User: The target is an HMA domain-containing protein from Bacteroidota.

Target sequence: MDILVFKTSVTQAQQVSKVKTLLTSIPAVIKWNFDLDDPDNILRVIADQLSPRQVESVLQTAGFSCQELDD

Starting antibody Fv, numbered sequentially along each chain: VH: QVQLVQSGAEVKKPGASVKVSCKASGYTFKTHYIHWVRQAPGQGLEWMGRIKPSSGYTKYAPRLQDRVTMTRDTSTSTVYMELSSLRSEDTAVYYCARLPFARAELDYWGQGTTVTVSS VL: DVVMTQSPLSLPVTLGQPASISCKSSQSLLDVNGNWNLNWFQQRPGQSPRRLIYEASNRSSGVPDRFSGSGSGTDFTLKISRVEAEDVGVYYCMQLLQGLGTFGQGTRLEIK

Advisor: All structures and binding effects discussed here are computed rather than measured.

User: Does VH K52R/A104P leave binding intact?

Advisor: Yes, and predicted binding improves greatly. VH Arg52 keeps lysine's salt bridges to target Asp38 and Asp40, while VH Pro104 grazes target Ile46, where alanine has no steady contact. Proline may stiffen CDR-H3, though neither substitution is tested alone. This becomes the parent sequence.

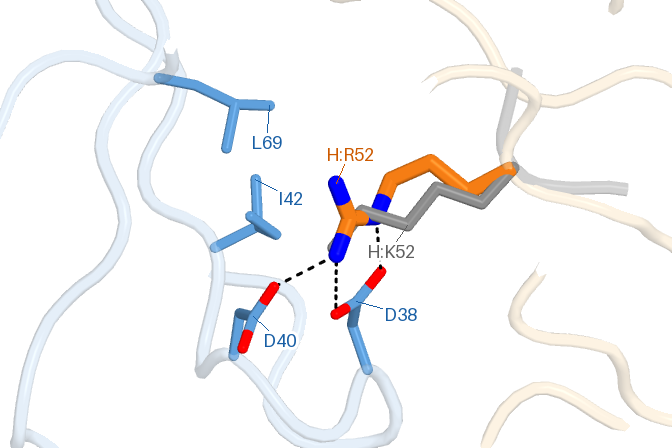
VH K52R near target Asp38 and Asp40, with the old side chain gray, the new orange and target residues blue. These views use one predicted model apiece and draw its polar contacts as dashes; the text follows the consensus of the predictions, so the two can differ.

User: Does VH T31K/Y57F/R103E/E105L weaken or strengthen the grip?

Advisor: It strengthens the predicted grip. VH Lys31 adds a hydrogen bond to target Ile3's backbone, while VH Phe57 and Leu105 lie against target Asp38 and Ile46, respectively. VH Glu103 replaces a like-charge encounter with target Arg44 with a salt bridge. Any might contribute, and all four carry forward.

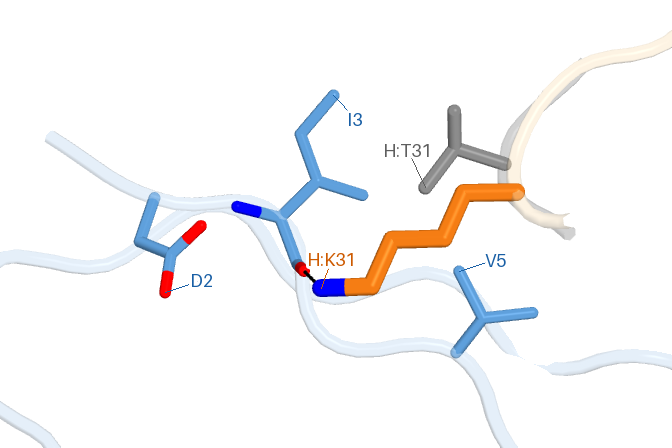
VH T31K with target Asp2, Ile3 and Val5.

User: Is binding better after VH H32D with VL V32F, or not?

Advisor: No, it is predicted to be worse. VH Asp32 forms a salt bridge with target Arg44 but gives up histidine's packing against target Ile3. VL Phe32 keeps valine's contact with target Leu36 but loses target Ala13. The lost packing may outweigh the charge pairing.

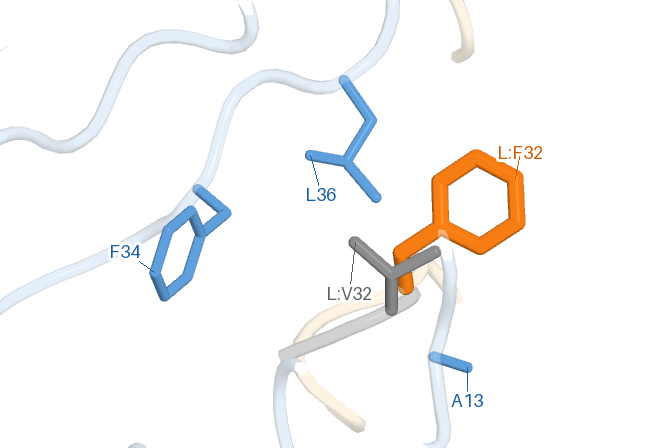
VL V32F with target Ala13, Phe34 and Leu36.

User: Does VH Y33N/S54L with VL V32N/N35D bind more tightly than the parent sequence?

Advisor: No, modelled binding is far weaker. VH Asn33 loses tyrosine's hydrogen bond to target Asp38, VL Asn32 loses target Ala13, and VL Asp35 no longer brushes target Lys31. Closer packing of VH Leu54 against target Leu69 apparently cannot compensate.

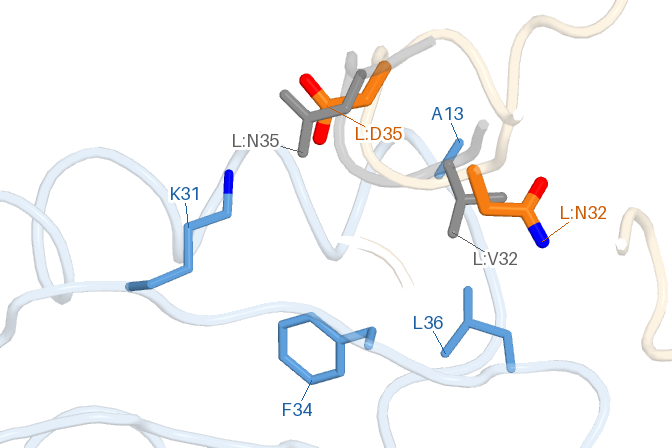
VL V32N/N35D with target Ala13, Lys31 and Leu36.

User: Good or bad for binding: VH R50H/S55D/P104D with VL N33M?

Advisor: Very bad, by prediction. VH His50 loses the salt bridge to target Asp35, VH Asp104 loses proline's packing, and VL Met33 loses asparagine's hydrogen bond to target Phe34's backbone. VH Asp55 also brings a negative charge near target Asp40, probably adding repulsion.

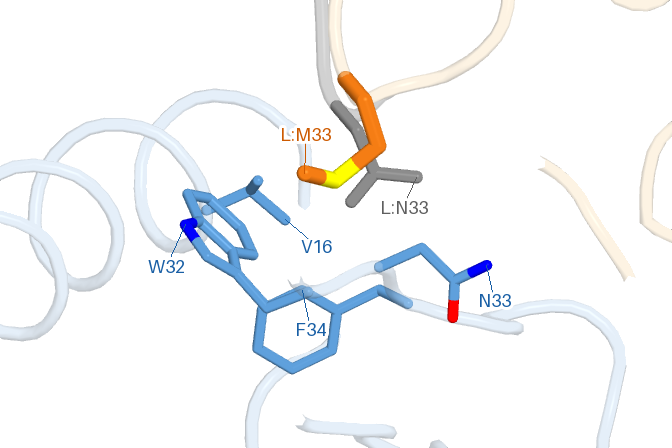
VL N33M with target Trp32, Asn33 and Phe34.

User: Does VH K59Y/E103D leave binding intact?

Advisor: Yes, predicted binding is essentially untouched. The shorter VH Asp103 still pairs with target Arg44, trading contact with target Ile46 for a hydrogen bond to target Asn33. VH Tyr59 bonds to the backbone of target Asp37, a residue lysine only grazes. The parent sequence stays.

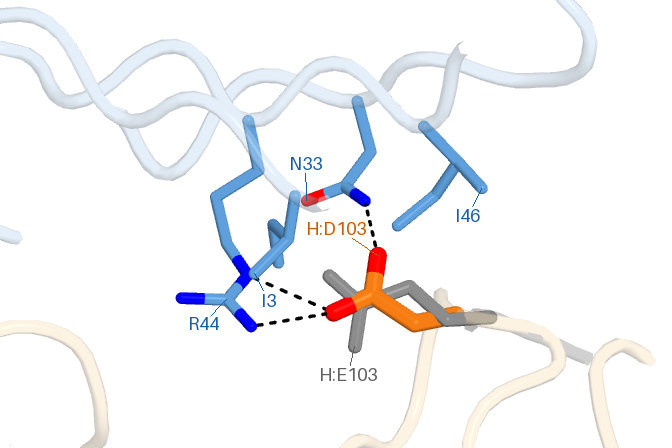
VH E103D with target Asn33, Arg44 and Ile46.

User: Does VH E103R with VL S60L weaken or strengthen the grip?

Advisor: It strengthens the computed grip, and both carry forward. The direct contacts don't explain why: VH Arg103 gives up the salt bridge to target Arg44, and VL position 60 makes no steady contact either way. A shifted pose may help, since VH Lys31 now pairs with target Asp2 and VH Phe101 reaches target Ile3.

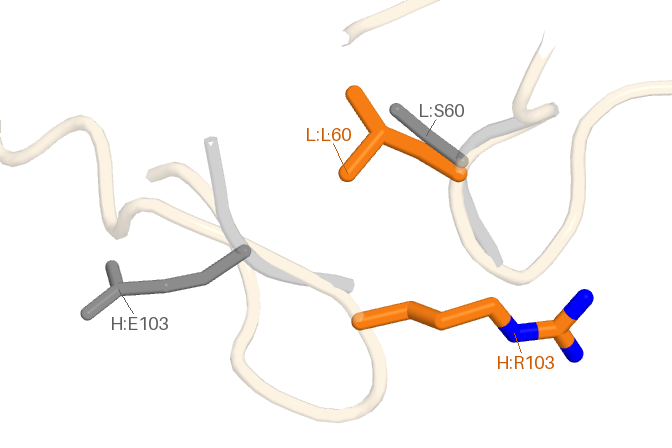
VH E103R and VL S60L, with the old binder overlaid on the new pose and no target residue close enough to draw.

User: Is binding better after VH R52I/F57M/F101Y/P104S, or not?

Advisor: No, it is predicted to be much worse. VH Ile52 loses the salt bridges to target Asp38 and Asp40, and VH Met57 retains only target Pro39. VH Tyr101 loses packing against target Ile3, Lys31, Trp32 and Ile46, while VH Ser104 leaves target Met1. With losses so widespread, no single cause stands out.

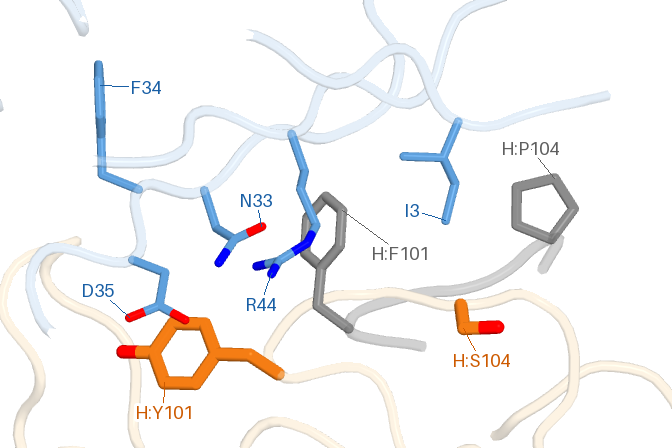
VH F101Y/P104S near target Ile3, Asn33 and Arg44, with the old binder overlaid on the new pose.

User: Does VH S54R/F101L/L105T with VL N33Y bind more tightly than the parent sequence?

Advisor: No, predicted binding is far weaker. The design cannot be placed reliably on the target, so its contacts are unknown. It may disturb the packing of VH Phe101 and Leu105 against target Ile3 and Ile46, or the bond from VL Asn33 to target Phe34.

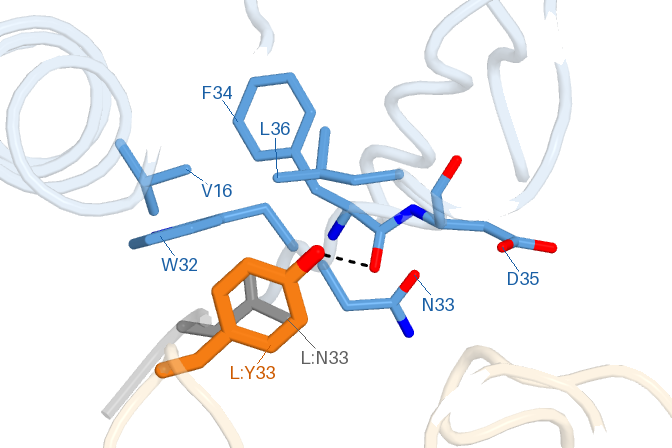
VL N33Y with target Trp32, Asn33 and Phe34.

User: Good or bad for binding: VH K31T/F101Y?

Advisor: Bad, as modelled. VH Thr31 still touches target Val5 but loses lysine's contacts with target Asp2 and Ile3. VH Tyr101 gains hydrogen bonds to the backbones of target Lys31 and Arg44, yet also loses target Ile3. Covering that strand may matter more than the added bonds.

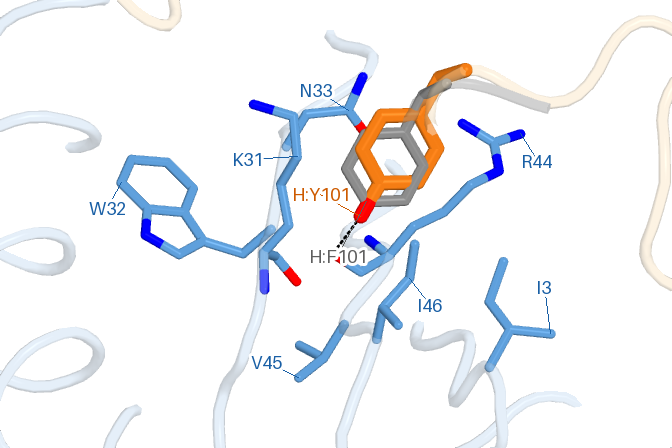
VH F101Y with target Ile3, Lys31 and Arg44.

User: Does VH A102W/R103W leave binding intact?

Advisor: No, it impairs predicted binding. Both tryptophans touch more of the target than the residues they replace, and both lie against target Ile46. However, VH Lys31 loses its salt bridge to target Asp2 and its packing against target Ile3, and VH Lys30 loses its bond to target Asp71. The bulk may displace CDR-H1.

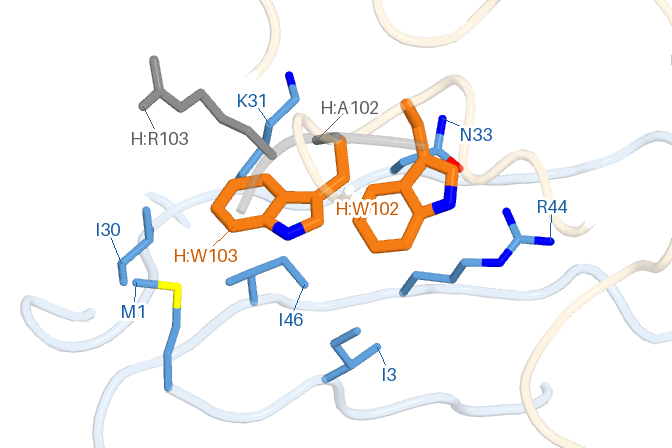
VH A102W/R103W near target Lys31, Arg44 and Ile46, with the old binder overlaid on the new pose.

User: Does VH H32F/A102S weaken or strengthen the grip?

Advisor: Neither, the expected grip is essentially unchanged. VH Phe32 meets target Ile3 as histidine does, and VH Ser102 meets target Lys31 as alanine does. VH Lys31 loses its salt bridge to target Asp2, suggesting that pair is dispensable. Neither substitution is kept.

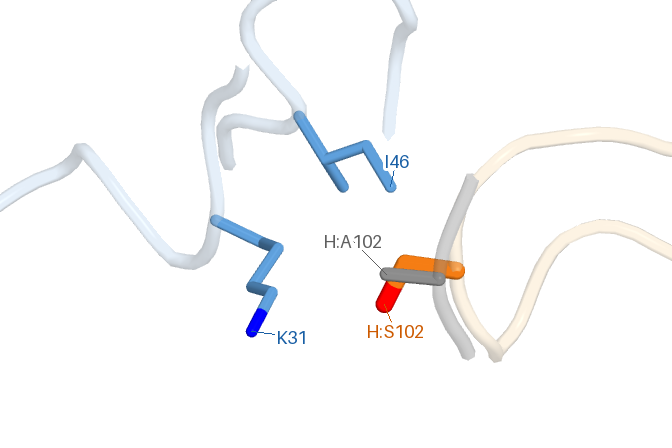
VH A102S with target Lys31 and Ile46.

User: Is binding better after VH R50N/R52N, or not?

Advisor: Not better; predicted binding is about the same. The arginines' salt bridges to target Asp35, Asp37, Asp38 and Asp40 disappear. Instead, VH Asn52 hydrogen-bonds to target Asp38, and the VL Gly99 backbone to target Asp37. The cost of taking charges out of water may offset much of what those bridges offer. The parent sequence keeps its arginines.

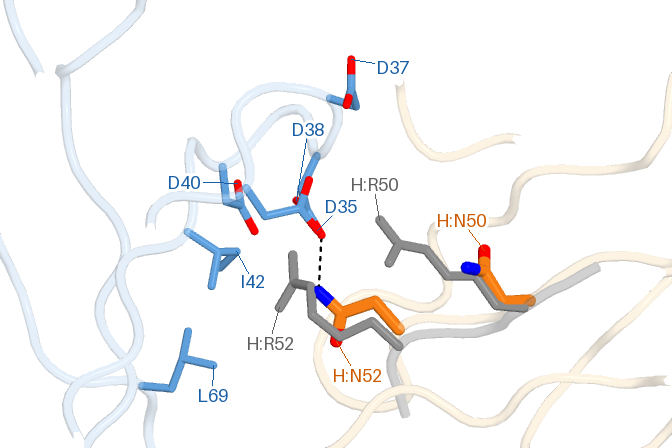
VH R50N/R52N with target Asp35, Asp37, Asp38 and Asp40.

User: Does VH Y33E/L105F bind more tightly than the parent sequence?

Advisor: No, computed binding is essentially unchanged. VH Glu33 puts a like charge beside target Asp35 and Asp38, tyrosine's hydrogen-bond partners, but pairs with target Arg44. VH Phe105 keeps leucine's contacts and adds target Asp2. Gains and losses may cancel, and neither substitution carries forward.

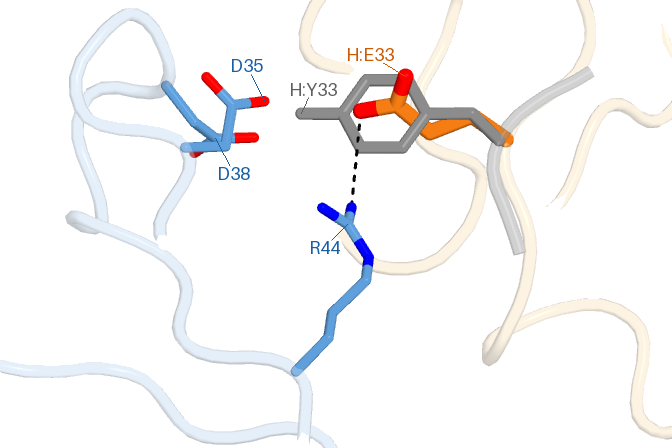
VH Y33E with target Asp35, Asp38 and Arg44.

User: Good or bad for binding: VH F57Y with VL Q98G?

Advisor: Neither good nor bad, by prediction. VH Tyr57 keeps a ring against target Asp38 and Pro39, trading packing against target Asp37 for a bond to its backbone. The VL Gly98 backbone also bonds to that residue, which glutamine only grazes. The parent sequence stays.

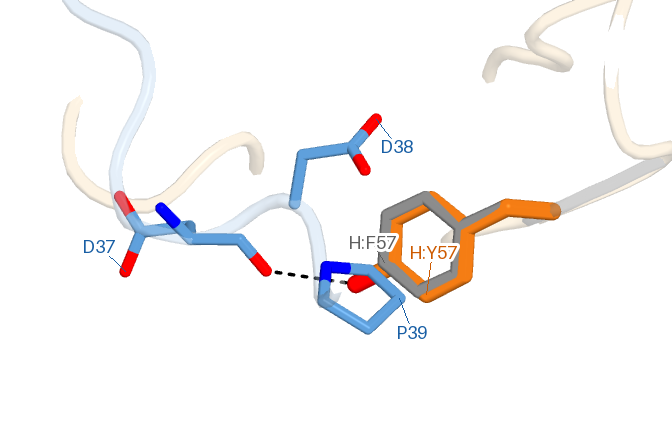
VH F57Y with target Asp37, Asp38 and Pro39.

User: Does VH R50T/S54L/F57Y with VL N33D leave binding intact?

Advisor: No, it impairs modelled binding. VH Thr50 loses the salt bridges to target Asp35 and Asp37, while VH Leu54 settles against target Leu69 and VH Tyr57 again bonds to target Asp37. VL Asp33 keeps the hydrogen bond to target Phe34 but loses packing there. Added negative charge may suit this acidic target poorly, though no substitution is isolated.

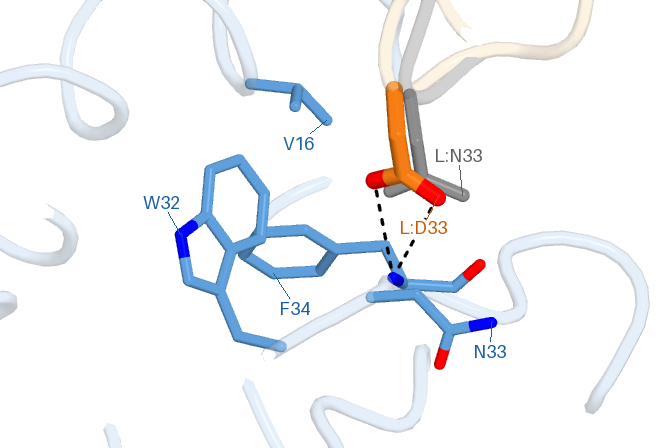
VL N33D with target Trp32, Asn33 and Phe34.

User: Which design ranks highest overall?

Advisor: The one carrying VH T31K/K52R/Y57F/A104P/E105L and VL S60L, with VH position 103 back at arginine. It is predicted to bind far better than the start, with a confidently modelled interface.

Final sequence: VH: QVQLVQSGAEVKKPGASVKVSCKASGYTFKKHYIHWVRQAPGQGLEWMGRIRPSSGFTKYAPRLQDRVTMTRDTSTSTVYMELSSLRSEDTAVYYCARLPFARPLLDYWGQGTTVTVSS VL: DVVMTQSPLSLPVTLGQPASISCKSSQSLLDVNGNWNLNWFQQRPGQSPRRLIYEASNRLSGVPDRFSGSGSGTDFTLKISRVEAEDVGVYYCMQLLQGLGTFGQGTRLEIK

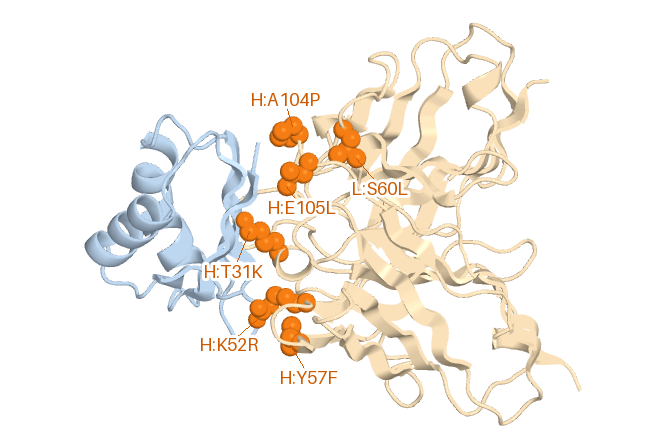
The final complex, with the target pale blue, the binder pale orange and side chains that differ from the start as orange spheres.

User: What does this target want from a binder?

Advisor: The predictions favor hydrophobic cover over target Ile3 and Ile46, supplied by VH Phe101 and leucine or phenylalanine at VH 105, with proline at VH 104 and a small residue at VH 102. They also favor the long VH Lys31 reaching target Ile3's backbone, a ring at VH 32, compact VL Val32 beside target Ala13 and Leu36, and neutral VL Asn33 bonding to target Phe34's backbone.

Along the target's acidic stretch from Asp35 to Asp40, phenylalanine or tyrosine suits VH 57. VH Tyr33, Arg50 and Arg52 supply polar partners, although a pair of asparagines serves about as well as the arginines.

The predictions disfavor replacing VH Phe101, VH Pro104, VL Val32 or VL Asn33, crowding CDR-H3 with tryptophans, and placing an acid beside target Asp40. Because every design combines substitutions, these position-by-position preferences remain inferences.